Interviewer: The target is intraflagellar transport protein 25 homolog, from Elasmobranchii: MKQDFGLTVAGTQVVLAASGDEKHPPENIIDGNSETFWITTGMFPQEFILSFANLIKISSVKIHCYNVHSLSIEKSVARDPIDFEPLTNSELERSEEQLQMEEFTQVGTSATHLRFLIKSGFDHFVSIHKVTVEGTEENA

The starting nanobody, numbered sequentially along its chain, is: EVQLVESGGGLVQPGRSLTLSCAASGFISDIILRGWYRQAPGKQRELVAAIIGDSLQYADSVKGRFTISRDNAKNSIYLQMNSLRPEDTALYYCAAFDSKGLKKYWGQGTQVTVSS

A model of the two together, with the target as the first chain:
């Protein structure tokens, strides 16, 4: 059955985040709450990497964020967060007083890791509020 | 509803110092970012210095010369500008970002002119 792997309770971890603020840590990306967020504090590009507990087959990815302009998503099937290959790219539109939402459906790929590369933003920072990764667990 | 008021600009000679102040009034539910931007004639507005949470950011062109600070009791931020150069001449804007309302507020700006 499909479930959301964009959650700490699903065994997922953020194993890399390029910058941050102590009060807005990268774990906020996967707590299931779009009112919490990770905020960047460094120069672009910025990135974070999700590591799943097991190999999953991804059906869709959704991201709620703010100030993001250019976003690339890469995947890996390795045990460690290495050997990433391109999955999708998007240029998000500026939002006014609401979160951006970008959804990638019919993905149909397997992964142990997802890397989100934020190449540019509409300001000197971005915030990532929630990532949803819908899919099914595969045999390990 | 939120007002940002800059002060402290003026005409100064190269090598001198100025301190800019920005006081905020009105209701802001959650300010995550406060900072200074500047815009010289014919140029795009650029970041000068910002406080994001507890982290500080500076543009490369001002590192070592400018210092941003805050006084939460006065709901104010400051920009200490040392060793001023003619290329620092610009209109300086204060900004604040309310992370709950997802809204950025701007002041009207204060002019800094550095010339002999």
């Amino acid at each position: 059955m499909k479930q959301d792997f964009g959650l700490t309770v699903a065994g997922t971890q953020v194993v890399l985040a390029a910058s941050g603020d102590e009060k807005h840590p990268p774990e906020n990306i996967i707590d299931g709450n779009s009112e919490t967020f990770w905020i960047t504090t460094g120069m672009f590009p910025q990135e974070f990497i999700l590591s799943f507990a097991n190999l999953i087959k991804i059906s869709s990815v959704k991201i709620h964020c703010y100030n993001v302009h250019s976003l690339s998503i890469e995947k890996s099937v390795a045990r460690d967060p290495i050997d990433f290959e391109p999955l999708t790219n998007s240029e998000l539109e500026r939002s006014e007083e609401q979160l951006q939402m970008e959804e990638f459906t019919q993905v149909g790929t397997s992964a142990t890791h997802l890397r989100f590369l934020i190449k540019s933003g509409f300001d000197h920072f971005v915030s990532i509020h929630k990532v949803t990764v819908e899919g099914t667990e595969e045999n390990a | 509803e939120v007002q940002l008021v800059e002060s402290g600009g003026g005409l100064v000679q190269p090598g001198r110092s100025l301190t800019l102040s920005c006081a905020a009034s009105g209701f802001i539910s959650d300010i995550i970012l406060r900072g200074w931007y500047r815009q010289a004639p014919g140029k795009q507005r650029e970041l000068v210095a910002a406080i994001i949470g507890d982290s500080l950011q500076y543009a490369d062109s001002v590192k070592g010369r400018f210092t941003i600070s805050r006084d939460n009791a006065k709901n104010s931020i400051y920009l200490q500008m040392n060793s001023l150069r003619p290329e620092d001449t610009a209109l300086y804007y204060c900004a604040a970002f309310d992370s709950k309302g997802l809204k950025k507020y701007w002041g009207q700006g204060t002019q800094v002119t550095v010339s002999s």

Designer: Every structure and outcome here is a computed prediction rather than a measurement.

Interviewer: What happens when the binder takes G53K and F97I together?

Designer: G53, in CDR2, grazes target D21, while F97, in CDR3, rests against target Y66 and F125. The pair is predicted to be strongly deleterious. No reliable pose emerges, so neither substitution can be singled out.

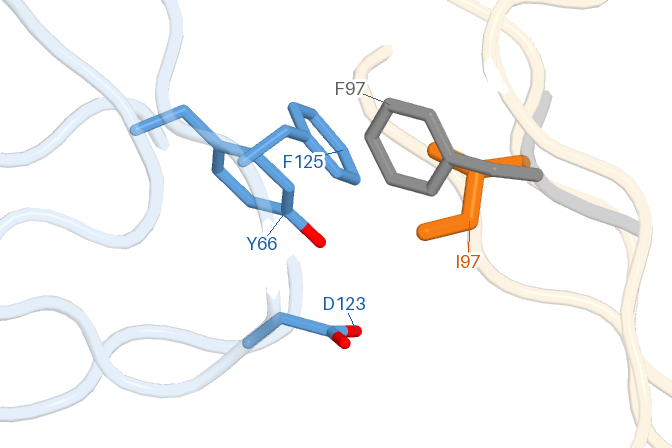
F97I near target Y66, D123 and F125, with the old side chain gray, the new one orange and target residues blue. These views use one predicted model apiece and draw its polar contacts as dashes; the text follows the consensus of the predictions, so the two can differ.

Interviewer: And G53M with S99T?

Designer: G53 borders target D21, and S99, in CDR3, touches target F37. The prediction is deleterious. M53 leans on D21 and T99 keeps F37, but binder Q57 loses its hydrogen bond to target H124. Extra bulk at either position may shift the fit.

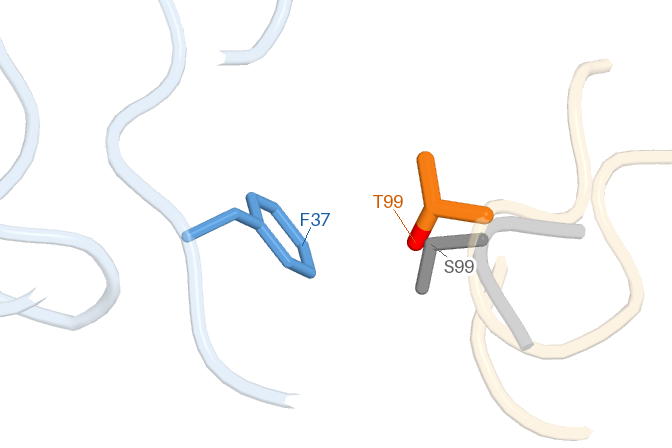
S99T beside target F37.

Interviewer: What about I32M and I52N?

Designer: I32, in CDR1, contacts target H24 and I39; I52, in CDR2, contacts target I39, T41 and H124. Together the substitutions are predicted to be deleterious. M32 finds no stable partner, while N52 keeps T41 and hydrogen-bonds to H124. Both leave I39, suggesting that lost hydrophobic contact outweighs the new bond.

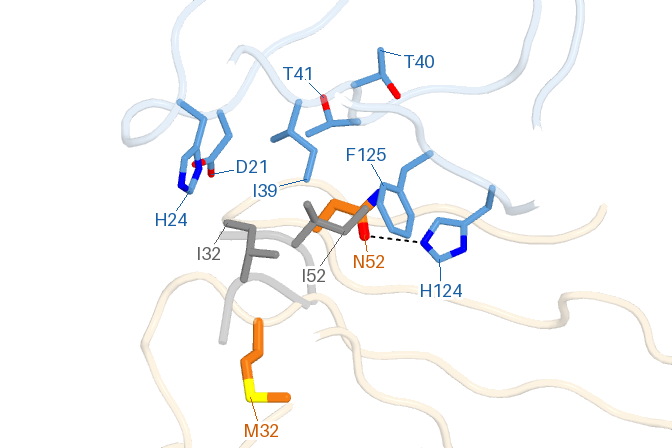
I32M and I52N among target H24, I39, T41 and H124.

Interviewer: How does L102T fare?

Designer: This CDR3 leucine nestles against target Y66, E97, Q98 and L99, its backbone hydrogen-bonded to Y66. Threonine is predicted to be deleterious. It retains only Q98 and L99, probably being too short and polar to fill the site. Binder I32 also shifts from target I39 to F37.

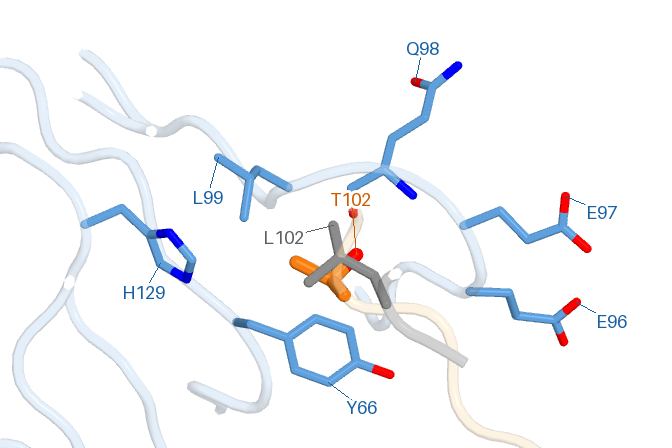
L102T with target Y66, E97, Q98 and L99.

Interviewer: And next door, K103R?

Designer: K103 forms a salt bridge with target E97. The swap is predicted to be neutral, so the starting design remains the reference. Arginine makes the same bridge, suggesting either positive side chain serves.

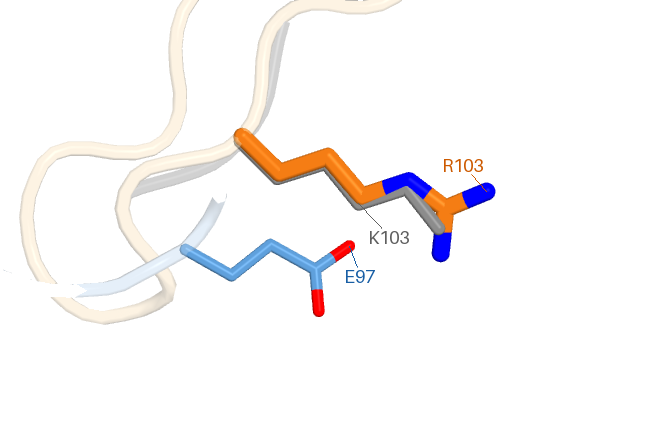
K103R beside target E97.

Interviewer: What do S55H and Q57H do in CDR2?

Designer: S55 touches target T41, and Q57 hydrogen-bonds to target H124 and the T41 backbone. This round is predicted to be deleterious. H55 keeps T41 and bonds to the backbone of target G20, but H57 only brushes target M43 and H124. Losing glutamine's bonds may be the cost, though the two effects aren't separated.

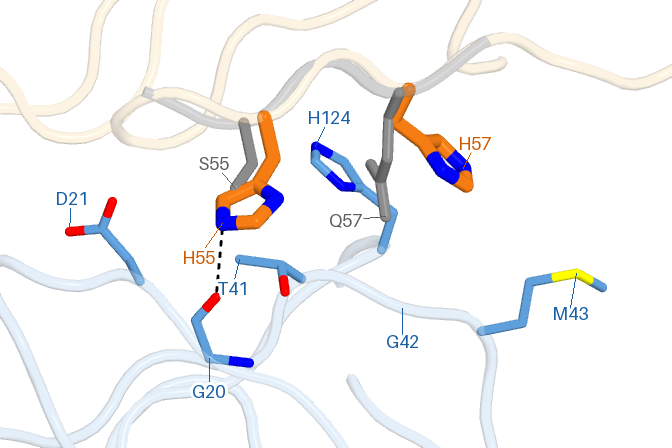
S55H and Q57H near target G20, T41, M43 and H124.

Interviewer: What about G101R?

Designer: G101, in CDR3, hardly reaches target E97. Arginine is predicted to be beneficial and joins the reference. It too only skims E97, and binder Y37 loses a hydrogen bond to target D123, so the contacts don't explain the gain. Longer-range attraction to the glutamate is one possibility.

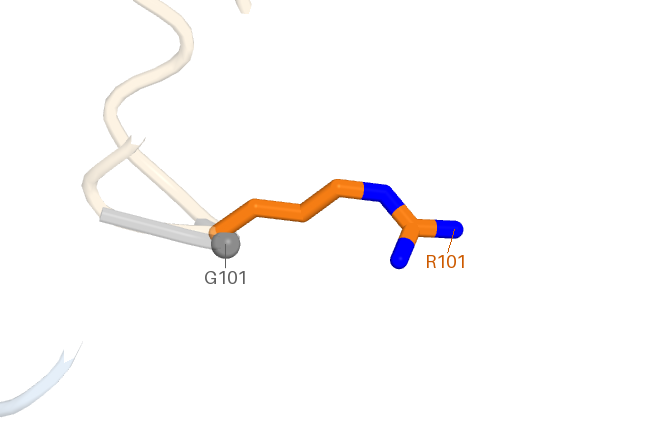
G101R, with no target residue close enough to draw.

Interviewer: On that new reference, how does L102W do?

Designer: Leucine holds target Y66 and E97 through L99, with backbone hydrogen bonds to Y66 and E97. The predicted effect is strongly deleterious. Tryptophan reaches target F37 and H129 but gives up Q98 and both bonds. Its large ring probably displaces the loop; taken with threonine, that suggests a site sized for leucine.

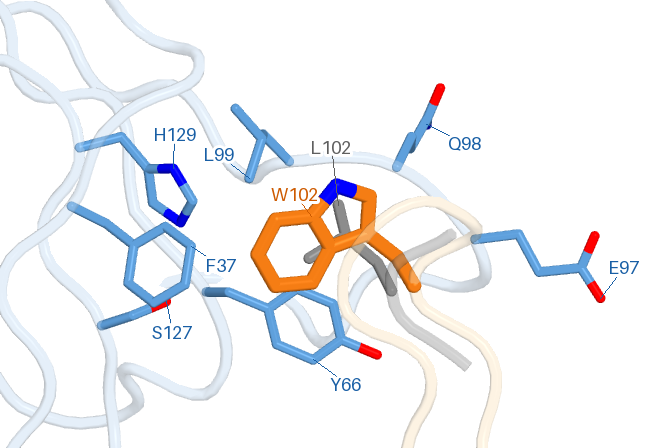
L102W among target F37, Y66, E97, Q98, L99 and H129.

Interviewer: And S55T with L56I?

Designer: S55 sits against target T41, while L56 has no lasting target contact. The pair is predicted to be beneficial, and both carry forward. T55 keeps T41 and hydrogen-bonds to target D21 through backbone and side chain; I56 stays unengaged, and binder L33 leaves target H124. The new bonds plausibly help, but neither substitution appears alone.

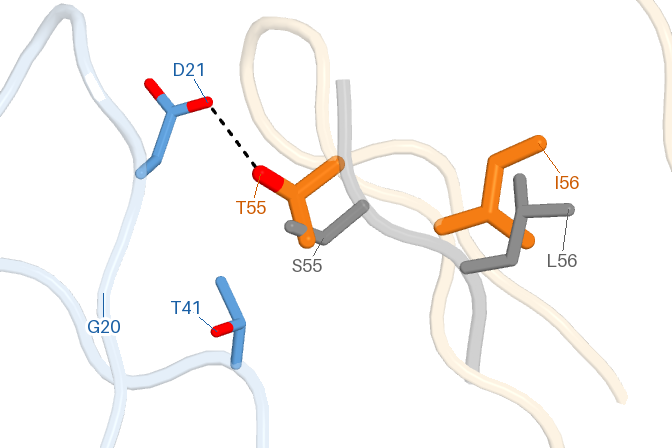
S55T and L56I with target G20, D21 and T41.

Interviewer: What comes of S99Y?

Designer: Serine touches only target F37. Tyrosine is predicted to be deleterious, although it adds target I39, F125, S127 and H129, including a hydrogen bond to S127. Those contacts don't account for the result; perhaps accommodating the ring strains CDR3.

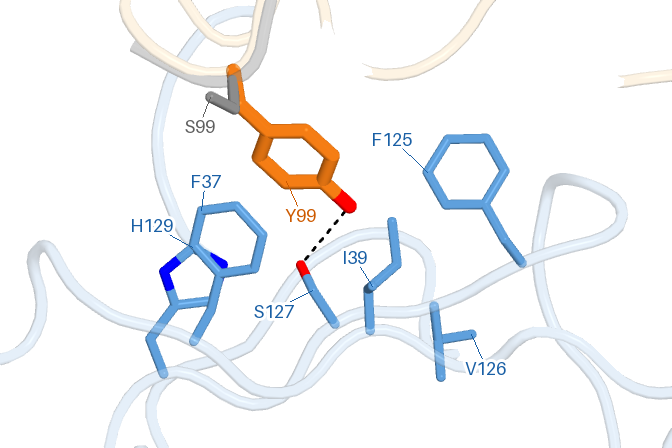
S99Y among target F37, I39, F125, S127 and H129.

Interviewer: How about G53Y with L102V?

Designer: G53 lies at the edge of target D21, and L102 grips target Y66 and E97 through L99. The combination is predicted to be strongly deleterious. Its pose is too uncertain for contacts to be read.

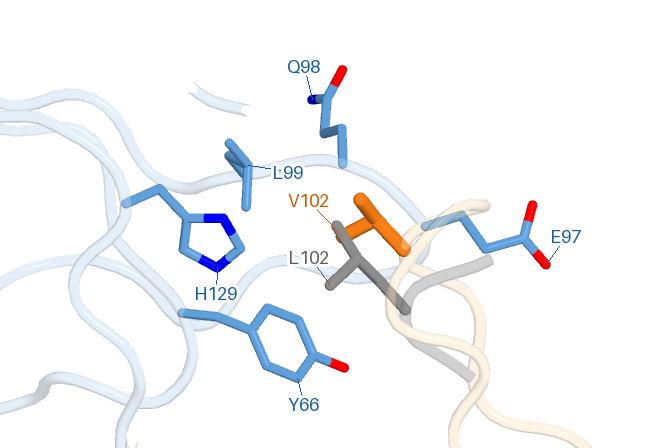
L102V with target Y66, E97, Q98 and L99.

Interviewer: And G53Y alone?

Designer: Replacing the glycine that grazes target D21 is, by itself, predicted to be strongly deleterious. Tyrosine presses on target D21, K23 and H24, while binder I32 loses H24 and binder D54 loses its backbone bond to D21. Every variant replacing G53 fares worse, suggesting the loop needs glycine's small size or backbone freedom.

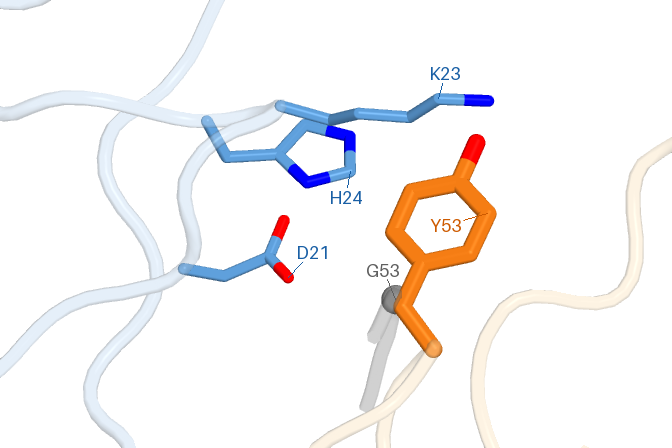
G53Y beside target D21, K23 and H24.

Interviewer: What does K103R do on the current reference?

Designer: Lysine still pairs with target E97. Again the prediction is neutral, and lysine stays. Arginine preserves the packing and salt bridge, so charge seems to matter more than shape.

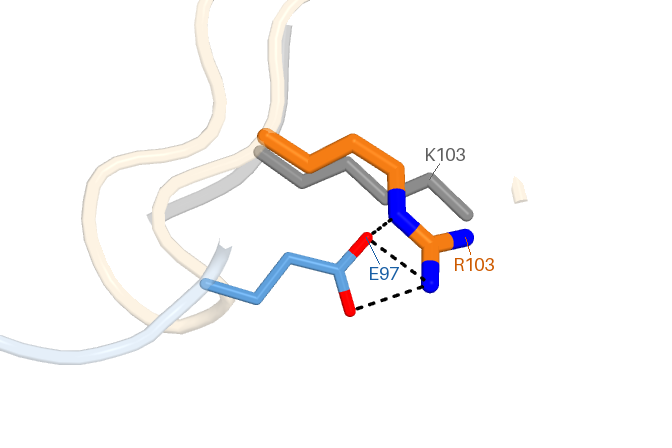
K103R next to target E97.

Interviewer: And I32V?

Designer: I32 now lies against target H24 and F37. Valine is predicted to be beneficial and enters the reference. Its partners are the same, leaving the gain unexplained, though a shorter branched side chain may settle more easily.

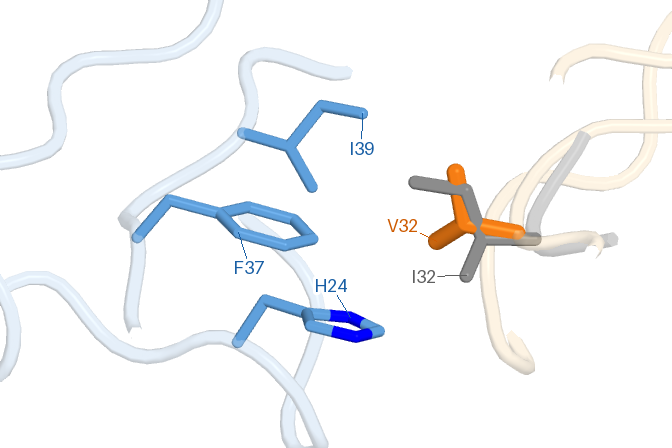
I32V near target H24, F37 and I39.

Interviewer: What about S99I?

Designer: S99 still meets target F37. Isoleucine is predicted to be strongly deleterious. It keeps F37, and binder Y37 and K100 gain hydrogen bonds to target D123 and the E35 backbone. However, binder V32, T55 and K103 lose packing against target H24, D21 and E97, respectively. As with threonine and tyrosine, added bulk may disturb the wider fit.

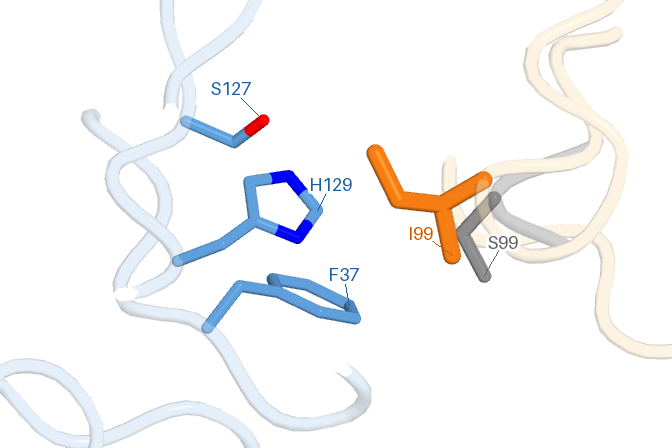
S99I with target F37, S127 and H129.

Interviewer: Which design comes out best overall?

Designer: The one carrying I32V, S55T, L56I and G101R, together predicted to be strongly beneficial relative to the start, with a confidently modelled interface: EVQLVESGGGLVQPGRSLTLSCAASGFISDIVLRGWYRQAPGKQRELVAAIIGDTIQYADSVKGRFTISRDNAKNSIYLQMNSLRPEDTALYYCAAFDSKRLKKYWGQGTQVTVSS

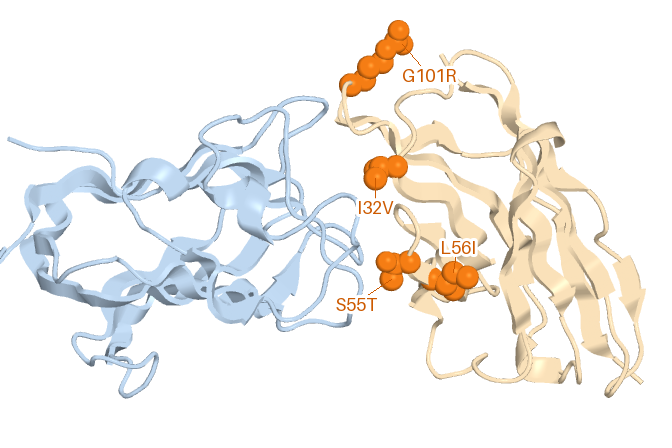
The final complex, target pale blue and binder pale orange, with side chains that differ from the start as orange spheres.

Interviewer: So what does this target want from a binder?

Designer: The predictions favor closely fitted hydrophobic side chains: binder V32 on target H24 and F37, I52 on target I39 and T41, L33 and F97 on target F125, and F97 and L102 on target Y66. Framework Y37 and L47 rest against target H124.

Polar contacts complete the modelled interface. Binder Y37 and Q57 hydrogen-bond to target H124, and binder D54 and T55 to target D21. Binder D54, K103 and K104 form salt bridges with target K23, E97 and D123, respectively. Arginine is favored over glycine at binder position 101, and either lysine or arginine suits 103.

The predictions also favor keeping the binder's G53, a small serine at 99 and leucine at 102. Bulky replacements there are the thing to avoid, even when they touch more of the target.